The target was the flagellar secretion chaperone FliS, from Pseudomonadota.

Target sequence: MFATAVRSSTSLYQRQAGAYNQVAVSTGVGGASAHGLIGMLYDGLMESMAQARGAMRSKSVDAKHRAIRRALAIVDDGLRAGLNLEAGGQLAAGLNDLYAYVTLRLTHANLHNDESAIDECVRLIEPLRSAWAQIGDQAPI

Starting nanobody, numbered sequentially along the chain: QVQLVESGGGLVQAGGSLRLSCAASGFTGGILIMAWYRQAPGKEREWVAAIHDDGSSTKYADSVKGRFTISRDNAKNTVYLQMNSLKPEDTAVYYCYVIADVEYWGQGTQVTVSA

This is the structural model for those sequences.
């Protein structure tokens, strides 16, 4: 079911927007204006992960810690907290599990200076960011 | 206790300018995004502009792009909306909005643009 629904590009995009219904409802608007805020959260997460990787390469422990803490806050307090698990069905549950996994991998990367764990998180998040951006181009479908 | 305090609204002639402020206080965790929304009489509330917590990235609704500028003062946890070249269709209640641990809304400030 979930895998089949995910393969339909229009259905995936509409259901992804529904998974964030709590954020859209909380912004007091009919979805379009909340779209930009979620996009900014994805952009900030991608930037924080890049900053963490750069800090690992330069061996800057303080910069690494700040970047990872920001990335974790974006995932936990922004993206994950914005999910409507009751209304979003299996897609919201799947995103919640993915975000939980990302927090574990980011924590691992921080502890072990593991750049490959950062790269894994980028690969997991980038398609979501791209799919989200496509929804914003068109109101229907 | 978390508080969002808006100021800077008022009456202005078309073509004029106003600067809105929203001072955020009482946050124990980090603010992720600060934004402005507006609601004209009889219309749905609409997003206007948003800014990242570090000030590095901004986004604007098409209807205000090039006329409005969002900025923030990280030391004061204050977000600003500089509104230039105001039009009568910009008349609305403007709301401050913050994403942090949860979302927060201000009470709103009235902006009225006379022809």
């Amino acid at each position: 079911m979930f895998a089949t629904a995910v393969r339909s590009s229009t259905s995936l995009y509409q259901r992804q927007a529904g998974a964030y219904n709590q954020v859209a409802v909380s912004t007091g608007v009919g979805g379009a204006s909340a779209h930009g805020l979620i996009g900014m959260l994805y952009d900030g997460l991608m930037e924080s992960m890049a900053q963490a990787r750069g800090a690992m390469r330069s061996k800057s422990v303080d910069a690494k810690h700040r970047a990872i803490r920001r990335a974790l806050a974006i995932v936990d307090d922004g993206l994950r907290a914005g999910l409507n698990l009751e209304a979003g069905g299996q897609l919201a549950a799947g995103l919640n599990d993915l975000y939980a996994y990302v927090t574990l991998r980011l924590t691992h990367a921080n502890l072990h200076n593991d750049e490959s764990a950062i790269d894994e998180c980028v690969r997991l998040i980038e398609p979501l960011r791209s799919a989200w951006a496509q929804i914003g181009d068109q109101a229907p479908i | 206790q978390v508080q969002l305090v808006e100021s800077g609204g008022g009456l202005v002639q078309a073509g004029g300018s106003l600067r809105l402020s929203c001072a955020a206080s009482g946050f124990t965790g980090g603010i992720l995004i600060m934004a402005w929304y507006r609601q004209a009489p009889g219309k749905e509330r609409e997003w206007v502009a948003a800014i990242h917590d570090d000030g590095s990235s901004t986004k604007y609704a098409d209807s205000v792009k090039g006329r409005f500028t969002i900025s923030r003062d990280n030391a004061k946890n204050t977000v600003y909306l500089q509104m230039n070249s105001l039009k009568p269709e910009d008349t609305a209640v403007y709301y401050c909005y913050v994403i942090a641990d949860v979302e927060y809304w201000g009470q709103g400030t009235q902006v009225t643009v006379s022809a």

All structures and binding changes described here were computed, and none was measured in the lab.

## Candidate 1: D53E + S57Q + D101Q

In the binder's CDR2, Asp53 formed a salt bridge with the target's Arg70, and Ser57 grazed its Met40. Asp101, in CDR3, lay at the edge of the target's Asp77 and Ala81. Edited by these swaps, the binder was predicted to bind less strongly than the starting design, which remained the running best. No reliable binding mode emerged. Glutamate kept the charge at position 53, but its extra length may have suited Arg70 poorly.

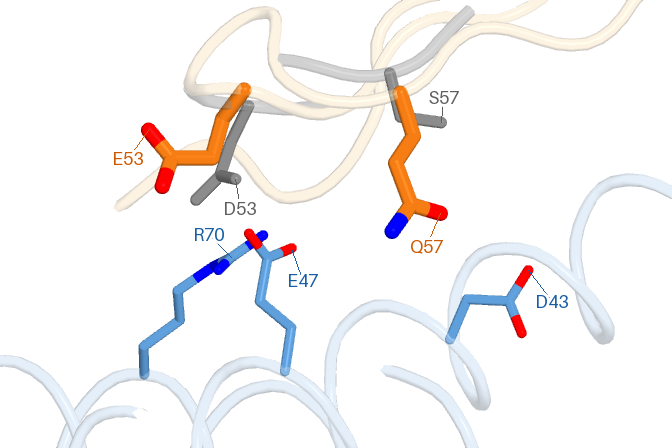
S57Q and D53E near the target's Asp43, Glu47 and Arg70, with old side chains gray, new ones orange and target residues blue. Throughout, dashed lines are the polar contacts of just the one model drawn; a bond that most other predictions lack is treated as absent in the text.

## Candidate 2: H52I + D53S + D101R

His52, in CDR2, rested against the target's Met40 and hydrogen-bonded to its backbone. Asp53 paired with Arg70, and Asp101 skirted Asp77. In this variant, the computed bond with the target was weaker than in the running best. The binder could not be placed with confidence. Isoleucine offers no side-chain hydrogen bond and serine no charge, so two polar anchors were probably lost.

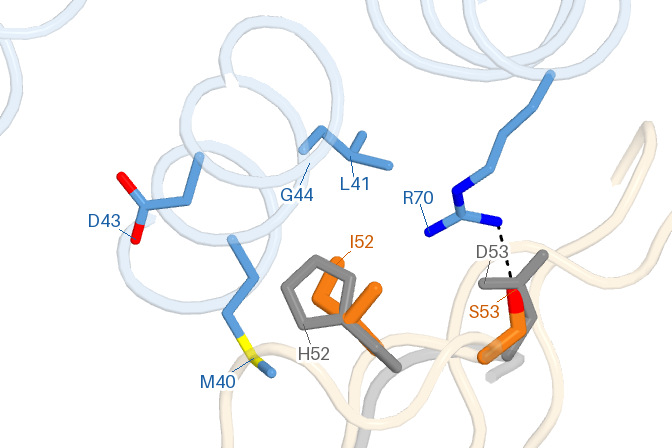
H52I and D53S beside the target's Met40, Gly44 and Arg70.

## Candidate 3: D53T + D101R

These swaps again replaced the binder's partner for Arg70 and its light contact with Asp77. With them in place, the binder appeared in the prediction to underperform the running best, and its position was uncertain. All three candidates so far had given up Asp53, suggesting that it mattered, though each had also changed position 101.

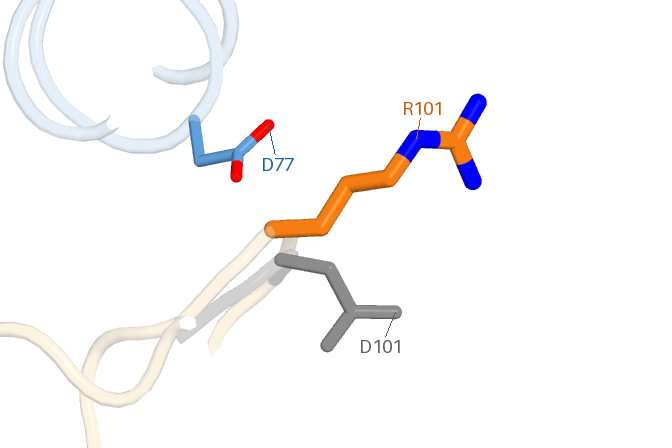
D101R beside the target's Asp77.

## Candidate 4: H52F + G55D + E103R

His52 held the target's Met40, Gly55 in CDR2 had no steady partner, and Glu103 in CDR3 brushed the target's Val23 and Thr27. So edited, the binder was expected to bind far more strongly, and it became the running best.

Phe52 spread across the target's Met40, Leu41, Gly44, Arg70 and Ile74, a largely nonpolar patch suited to an aromatic ring. Arg103 hydrogen-bonded to the backbone of the target's Asp77 and Gly78, while Asp55 made no lasting contact. Both the ring and the arginine plausibly helped, but their shares could not be separated.

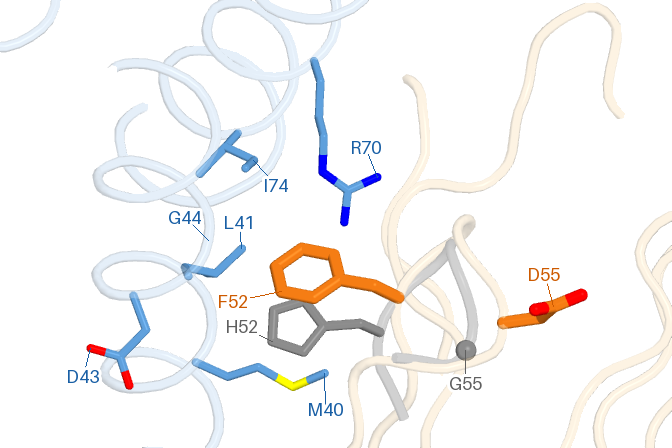
H52F and G55D with the target's Met40, Leu41, Gly44, Arg70 and Ile74.

## Candidate 5: I33Y + D54Y + Y97Q

Ile33, in CDR1, sat against the target's Leu37 and Leu41. Asp54, in CDR2, formed a salt bridge with Arg70, and Tyr97, in CDR3, grazed Leu37. In this variant, the predicted bond was far weaker than in the running best, with no dependable arrangement of the two proteins. Tyrosine may have crowded the leucines at position 33, and at 54 it removed a charge that complemented Arg70.

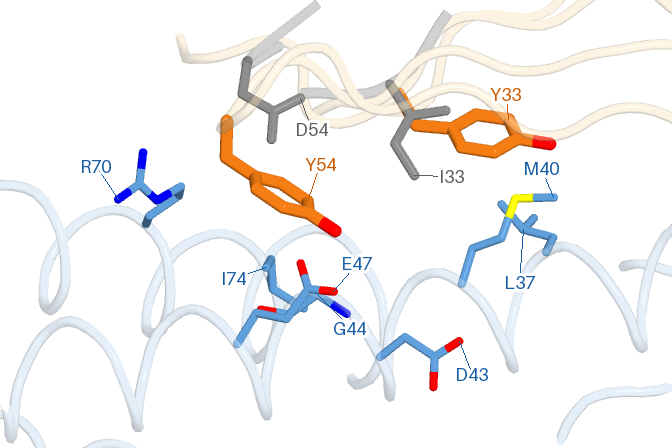
D54Y and I33Y near the target's Leu37, Met40 and Arg70.

## Candidate 6: L32V + D53R + Y97D

Leu32, in CDR1, lay against the target's Ala73 and Ile74, Asp53 paired with Arg70, and Tyr97 just reached Leu37. With these swaps in place, the modelled binder fell far short of the running best and found no clear seat. Arg53 would have set a positive charge against Arg70, and Asp97 a negative one beside a greasy leucine. Either could have been costly.

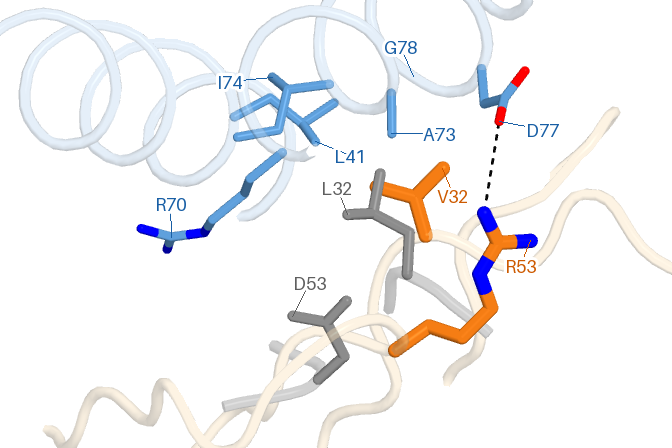
L32V and D53R near the target's Arg70, Ala73 and Ile74.

## Candidate 7: L32I + I99V + D101E

Leu32 contacted the target's Ala73 and Ile74. In CDR3, Ile99 leaned on Leu37 and Asp77, and Asp101 grazed Asp77. Edited this way, the binder was predicted to bind much less strongly.

Ile32 kept both contacts, but Val99 reached only Leu37, and Arg103 lost its hydrogen bond to the target's Asp77. Glu101 still brushed Asp77, and a longer acidic side chain near another acid may have unsettled the loop.

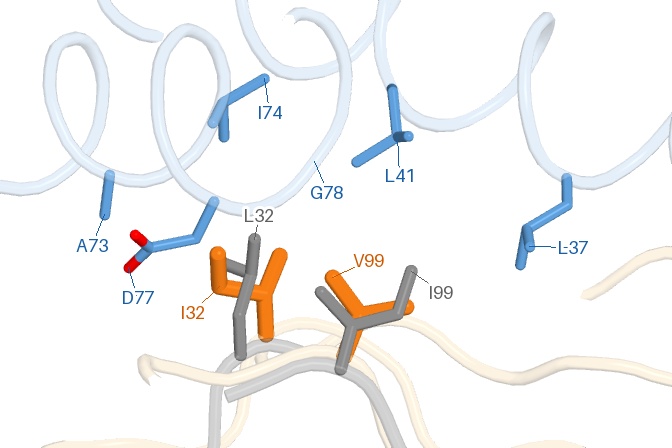
L32I and I99V with the target's Leu37, Ala73, Ile74 and Asp77.

## Candidate 8: L32K + A50W

Leu32 met the target's Ala73 and Ile74, while Ala50, in CDR2, sat against Met40. In this variant, the computed bond was far weaker than in the running best, and no trustworthy complex formed. Lysine brought charge to a nonpolar contact, and tryptophan probably needed more room than Met40 allowed.

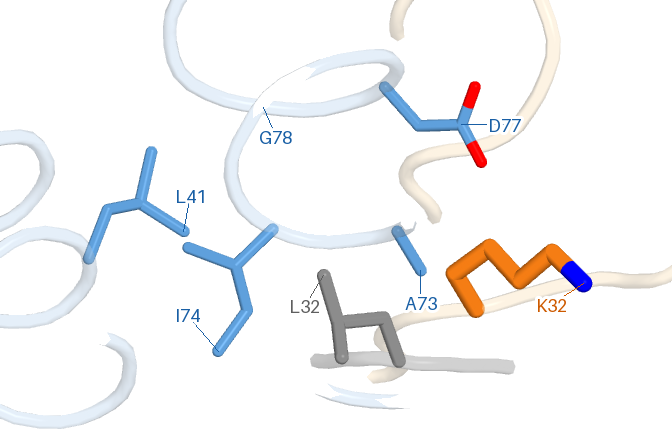
L32K near the target's Leu41, Ala73 and Ile74.

## Candidate 9: I51Q + F52N

Ile51, in CDR2, only skimmed the target's Met40, whereas Phe52 covered the patch from Met40 to Ile74. With these swaps in place, the binder appeared in the prediction to roughly match the running best, which was retained.

Gln51 still skimmed Met40, and Asn52 made only faint contact with Met40 and Arg70. Elsewhere, the binder's Leu32 gained Leu41 and Asp77 and its Tyr37 gained Ser33, while Lys59 and Ile99 each lost a contact. This resettling may have compensated for the ring, which evidently was not indispensable.

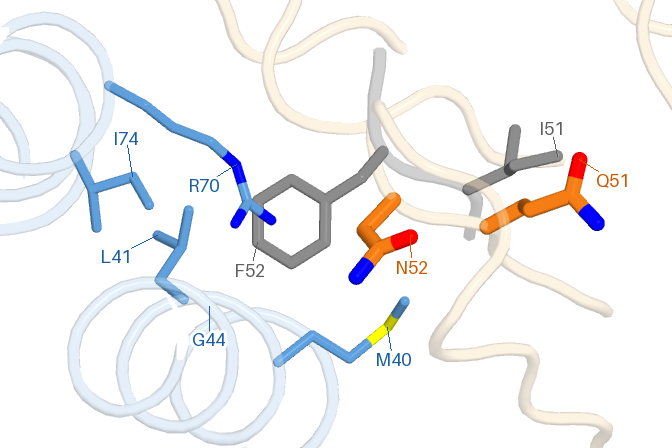
F52N and I51Q with the target's Met40, Arg70 and Ile74.

## Candidate 10: F52L + A100V

Phe52 lay over the target's Met40 and its neighbours, and Ala100, in CDR3, grazed Asp77. Edited by this pair, the binder was expected to bind far less strongly, and its placement was unresolved. Since asparagine had been tolerated at 52, lost bulk was an insufficient explanation. Leucine's branched shape may have fitted poorly, or Val100 may have disturbed CDR3.

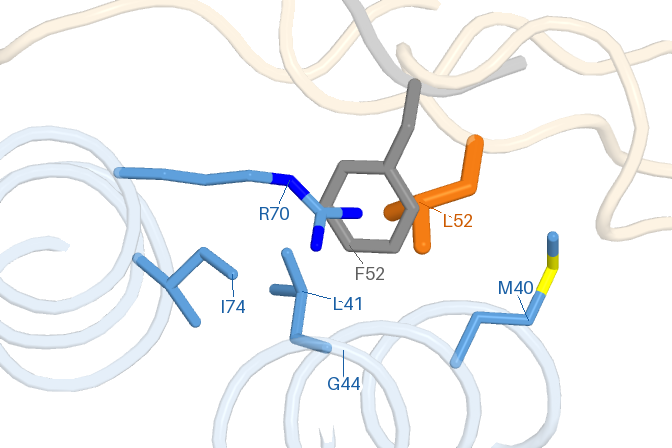
F52L against the target's Met40, Leu41 and Ile74.

## Candidate 11: L32F + D53Y

Leu32 touched the target's Ala73 and Ile74, and Asp53 paired with Arg70. In this variant, the predicted bond was much weaker than in the running best, with no convincing docking. Two rings may have been too bulky against this helix, and tyrosine also removed the acid facing Arg70.

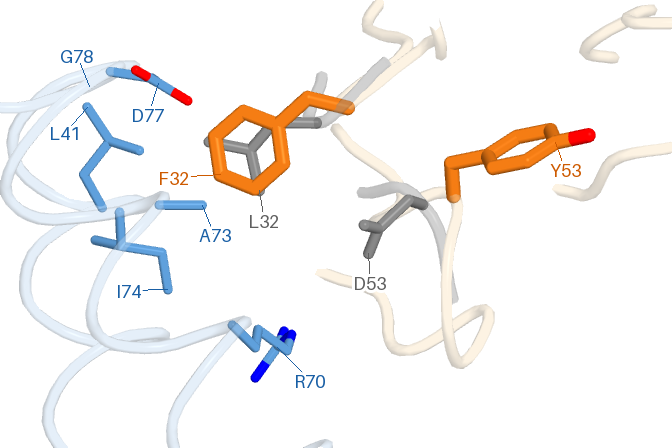
L32F and D53Y near the target's Arg70, Ala73 and Ile74.

## Candidate 12: L32I + D101R

Leu32 rested on the target's Ala73 and Ile74, and Asp101 sat at the fringe of Asp77. With both swaps in place, the modelled binder appeared to outbind the running best, and it took that place.

Ile32 added contact with the target's Asp77, and Arg101 formed a salt bridge with it. The binder's framework Tyr37 gained a hydrogen bond to the backbone of Ser33, although Asp53 lost its bridge to Arg70. Replacing like charges with opposite ones was the likeliest benefit. Context mattered, however, because D101R had also been part of candidates 2 and 3.

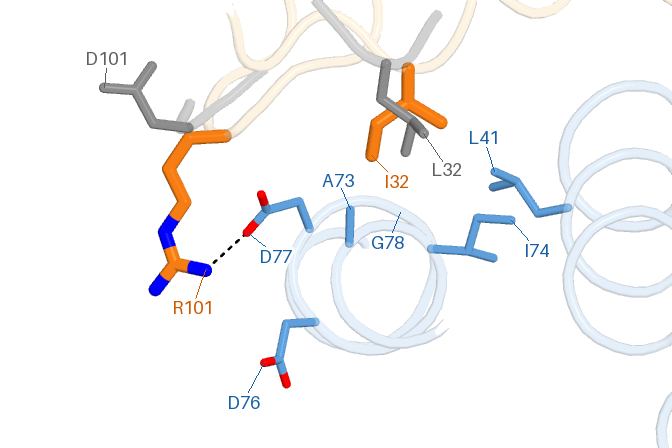
L32I and D101R with the target's Ala73, Ile74 and Asp77.

## Candidate 13: I32E + T58S

Ile32 contacted the target's Ala73, Ile74 and Asp77, while Thr58, in CDR2, only brushed Met40. So edited, the binder was predicted to bind far less strongly and had no well-defined position. Glutamate was the likelier cause, since it would bring an acid against nonpolar residues and close to Asp77.

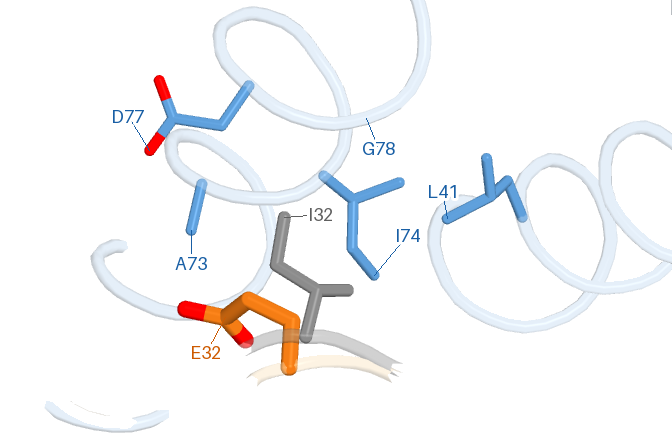
I32E, laid onto the earlier design's pose, near the target's Ala73, Ile74 and Asp77.

## Candidate 14: A50F + R101Y

Ala50 sat against the target's Met40, and Arg101 paired with Asp77. In this variant, the computed bond was far weaker than in the running best, and the complex was uncertain. A ring at 50 may again have crowded Met40, while tyrosine could not preserve the salt bridge.

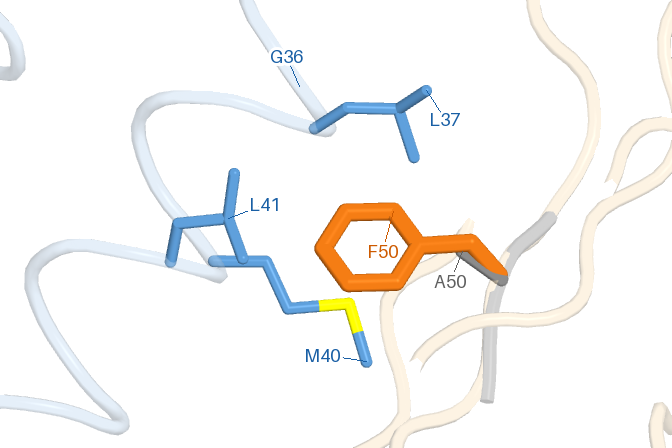
A50F, laid onto the earlier design's pose, near the target's Gly36, Leu37 and Met40.

## Candidate 15: I99M + R101F

Ile99 leaned on the target's Leu37, and Arg101 supplied the countercharge to Asp77. With these swaps in place, the binder was predicted to lag far behind the running best, without a credible binding mode. As in candidate 14, an uncharged ring had replaced the arginine, which supported a role for the salt bridge, though methionine may also have contributed.

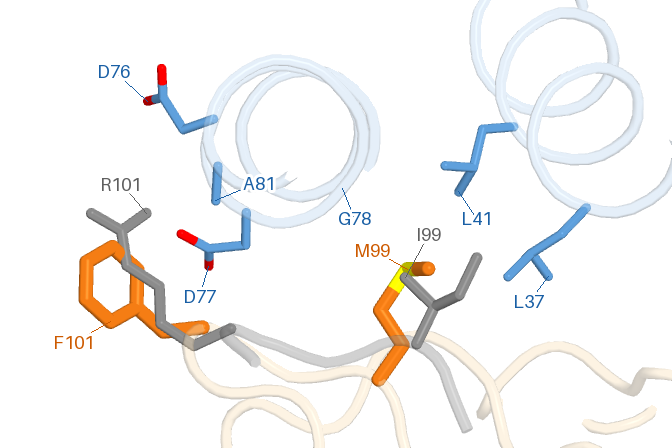
I99M and R101F near the target's Leu37 and Asp77.

## Candidate 16: I32K + K59L

Ile32 lay along the target's Ala73, Ile74 and Asp77, and Lys59, in CDR2, rested on Met40. Edited by this pair, the binder was expected to bind much less strongly, and it could not be reliably positioned. Even with Asp77 nearby, lysine seemed a poor substitute for a compact hydrophobic side chain. The effect of Leu59 remained unknown.

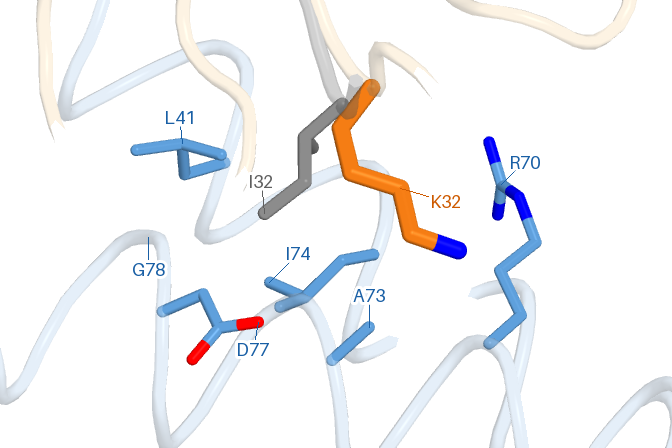
I32K, laid onto the earlier design's pose, near the target's Ala73, Ile74 and Asp77.

## Candidate 17: I99V + A100T

Ile99 contacted the target's Leu37, and Ala100 grazed Asp77. In this variant, the predicted bond was stronger than in the running best, and both swaps were carried forward.

Val99 had no steady target contact, and Thr100 still only grazed Asp77, but Arg101 now also lay against that aspartate. The contacts did not fully explain the gain, which may have come from a subtle change in loop shape. Both I99V and L32I had now appeared in improved designs, making D101E the main suspect in candidate 7.

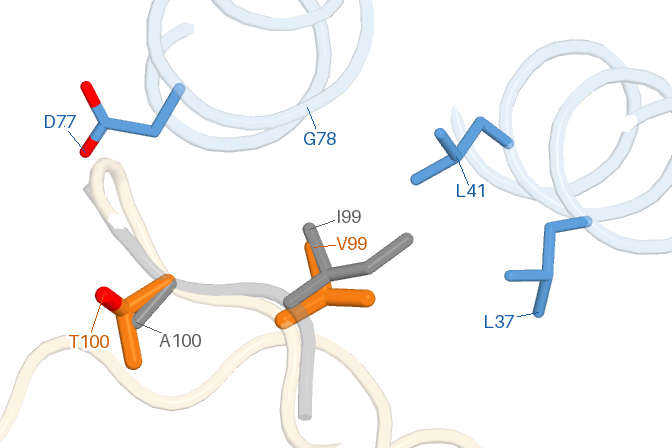
I99V and A100T near the target's Leu37 and Asp77.

## Candidate 18: A50V + D55A

Ala50 touched the target's Met40, and Asp55 by now formed a salt bridge with Arg70. With these swaps in place, the modelled binder greatly underperformed the running best and lacked a dependable position. Even valine may have been too large at 50, but the lost salt bridge was an equally plausible cause.

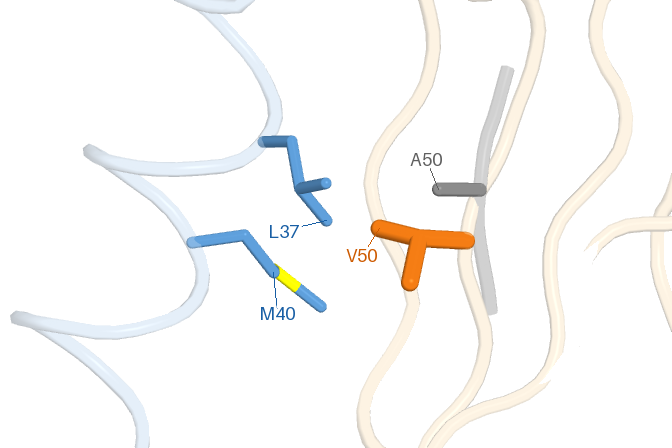
A50V beside the target's Leu37 and Met40.

## The resulting design

The best design overall was candidate 17, carrying L32I + H52F + G55D + I99V + A100T + D101R + E103R. It was predicted to bind far more strongly than the start, with a confidently modelled interface.

Final sequence: QVQLVESGGGLVQAGGSLRLSCAASGFTGGIIIMAWYRQAPGKEREWVAAIFDDDSSTKYADSVKGRFTISRDNAKNTVYLQMNSLKPEDTAVYYCYVVTRVRYWGQGTQVTVSA

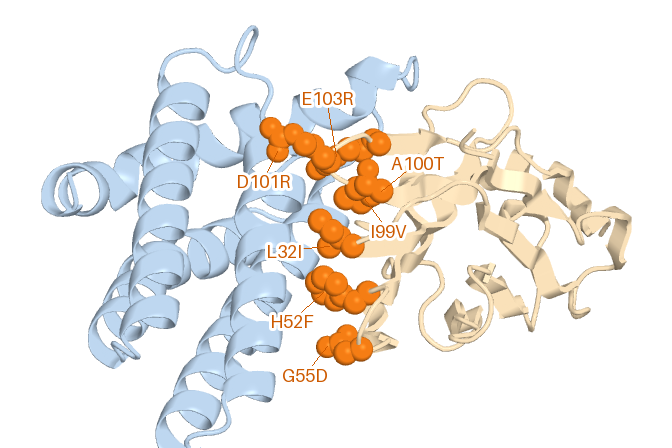
The whole final complex, with the target pale blue, the binder pale orange and the side chains that differ from the start as orange spheres.

## What FliS wanted from a binder

The predictions favored a nonpolar centre over the target's Leu37, Met40, Leu41 and Ile74. The binder supplied it with Ile33, a small Ala50 and Phe52, although asparagine at 52 was tolerated alongside I51Q. Position 32 did best with leucine or isoleucine. Framework residues Tyr37, Glu44, Arg45, Trp47 and Trp105 extended the interface across the target's stretch from Val29 to Leu37.

Around that centre, the predictions favored complementary charges. Aspartates at binder positions 53 to 55 faced the target's Arg70, with 54 and 55 forming the final salt bridges. Arg101 paired with the target's Asp77, and Arg103 hydrogen-bonded to the backbone of Asp77 and Gly78.

The predictions disfavored candidates that enlarged Ala50, put a charge or ring at 32, removed a CDR2 aspartate, or placed glutamate or a ring at 101. Because every swap came in combination, these were recurring or suggestive patterns rather than isolated effects.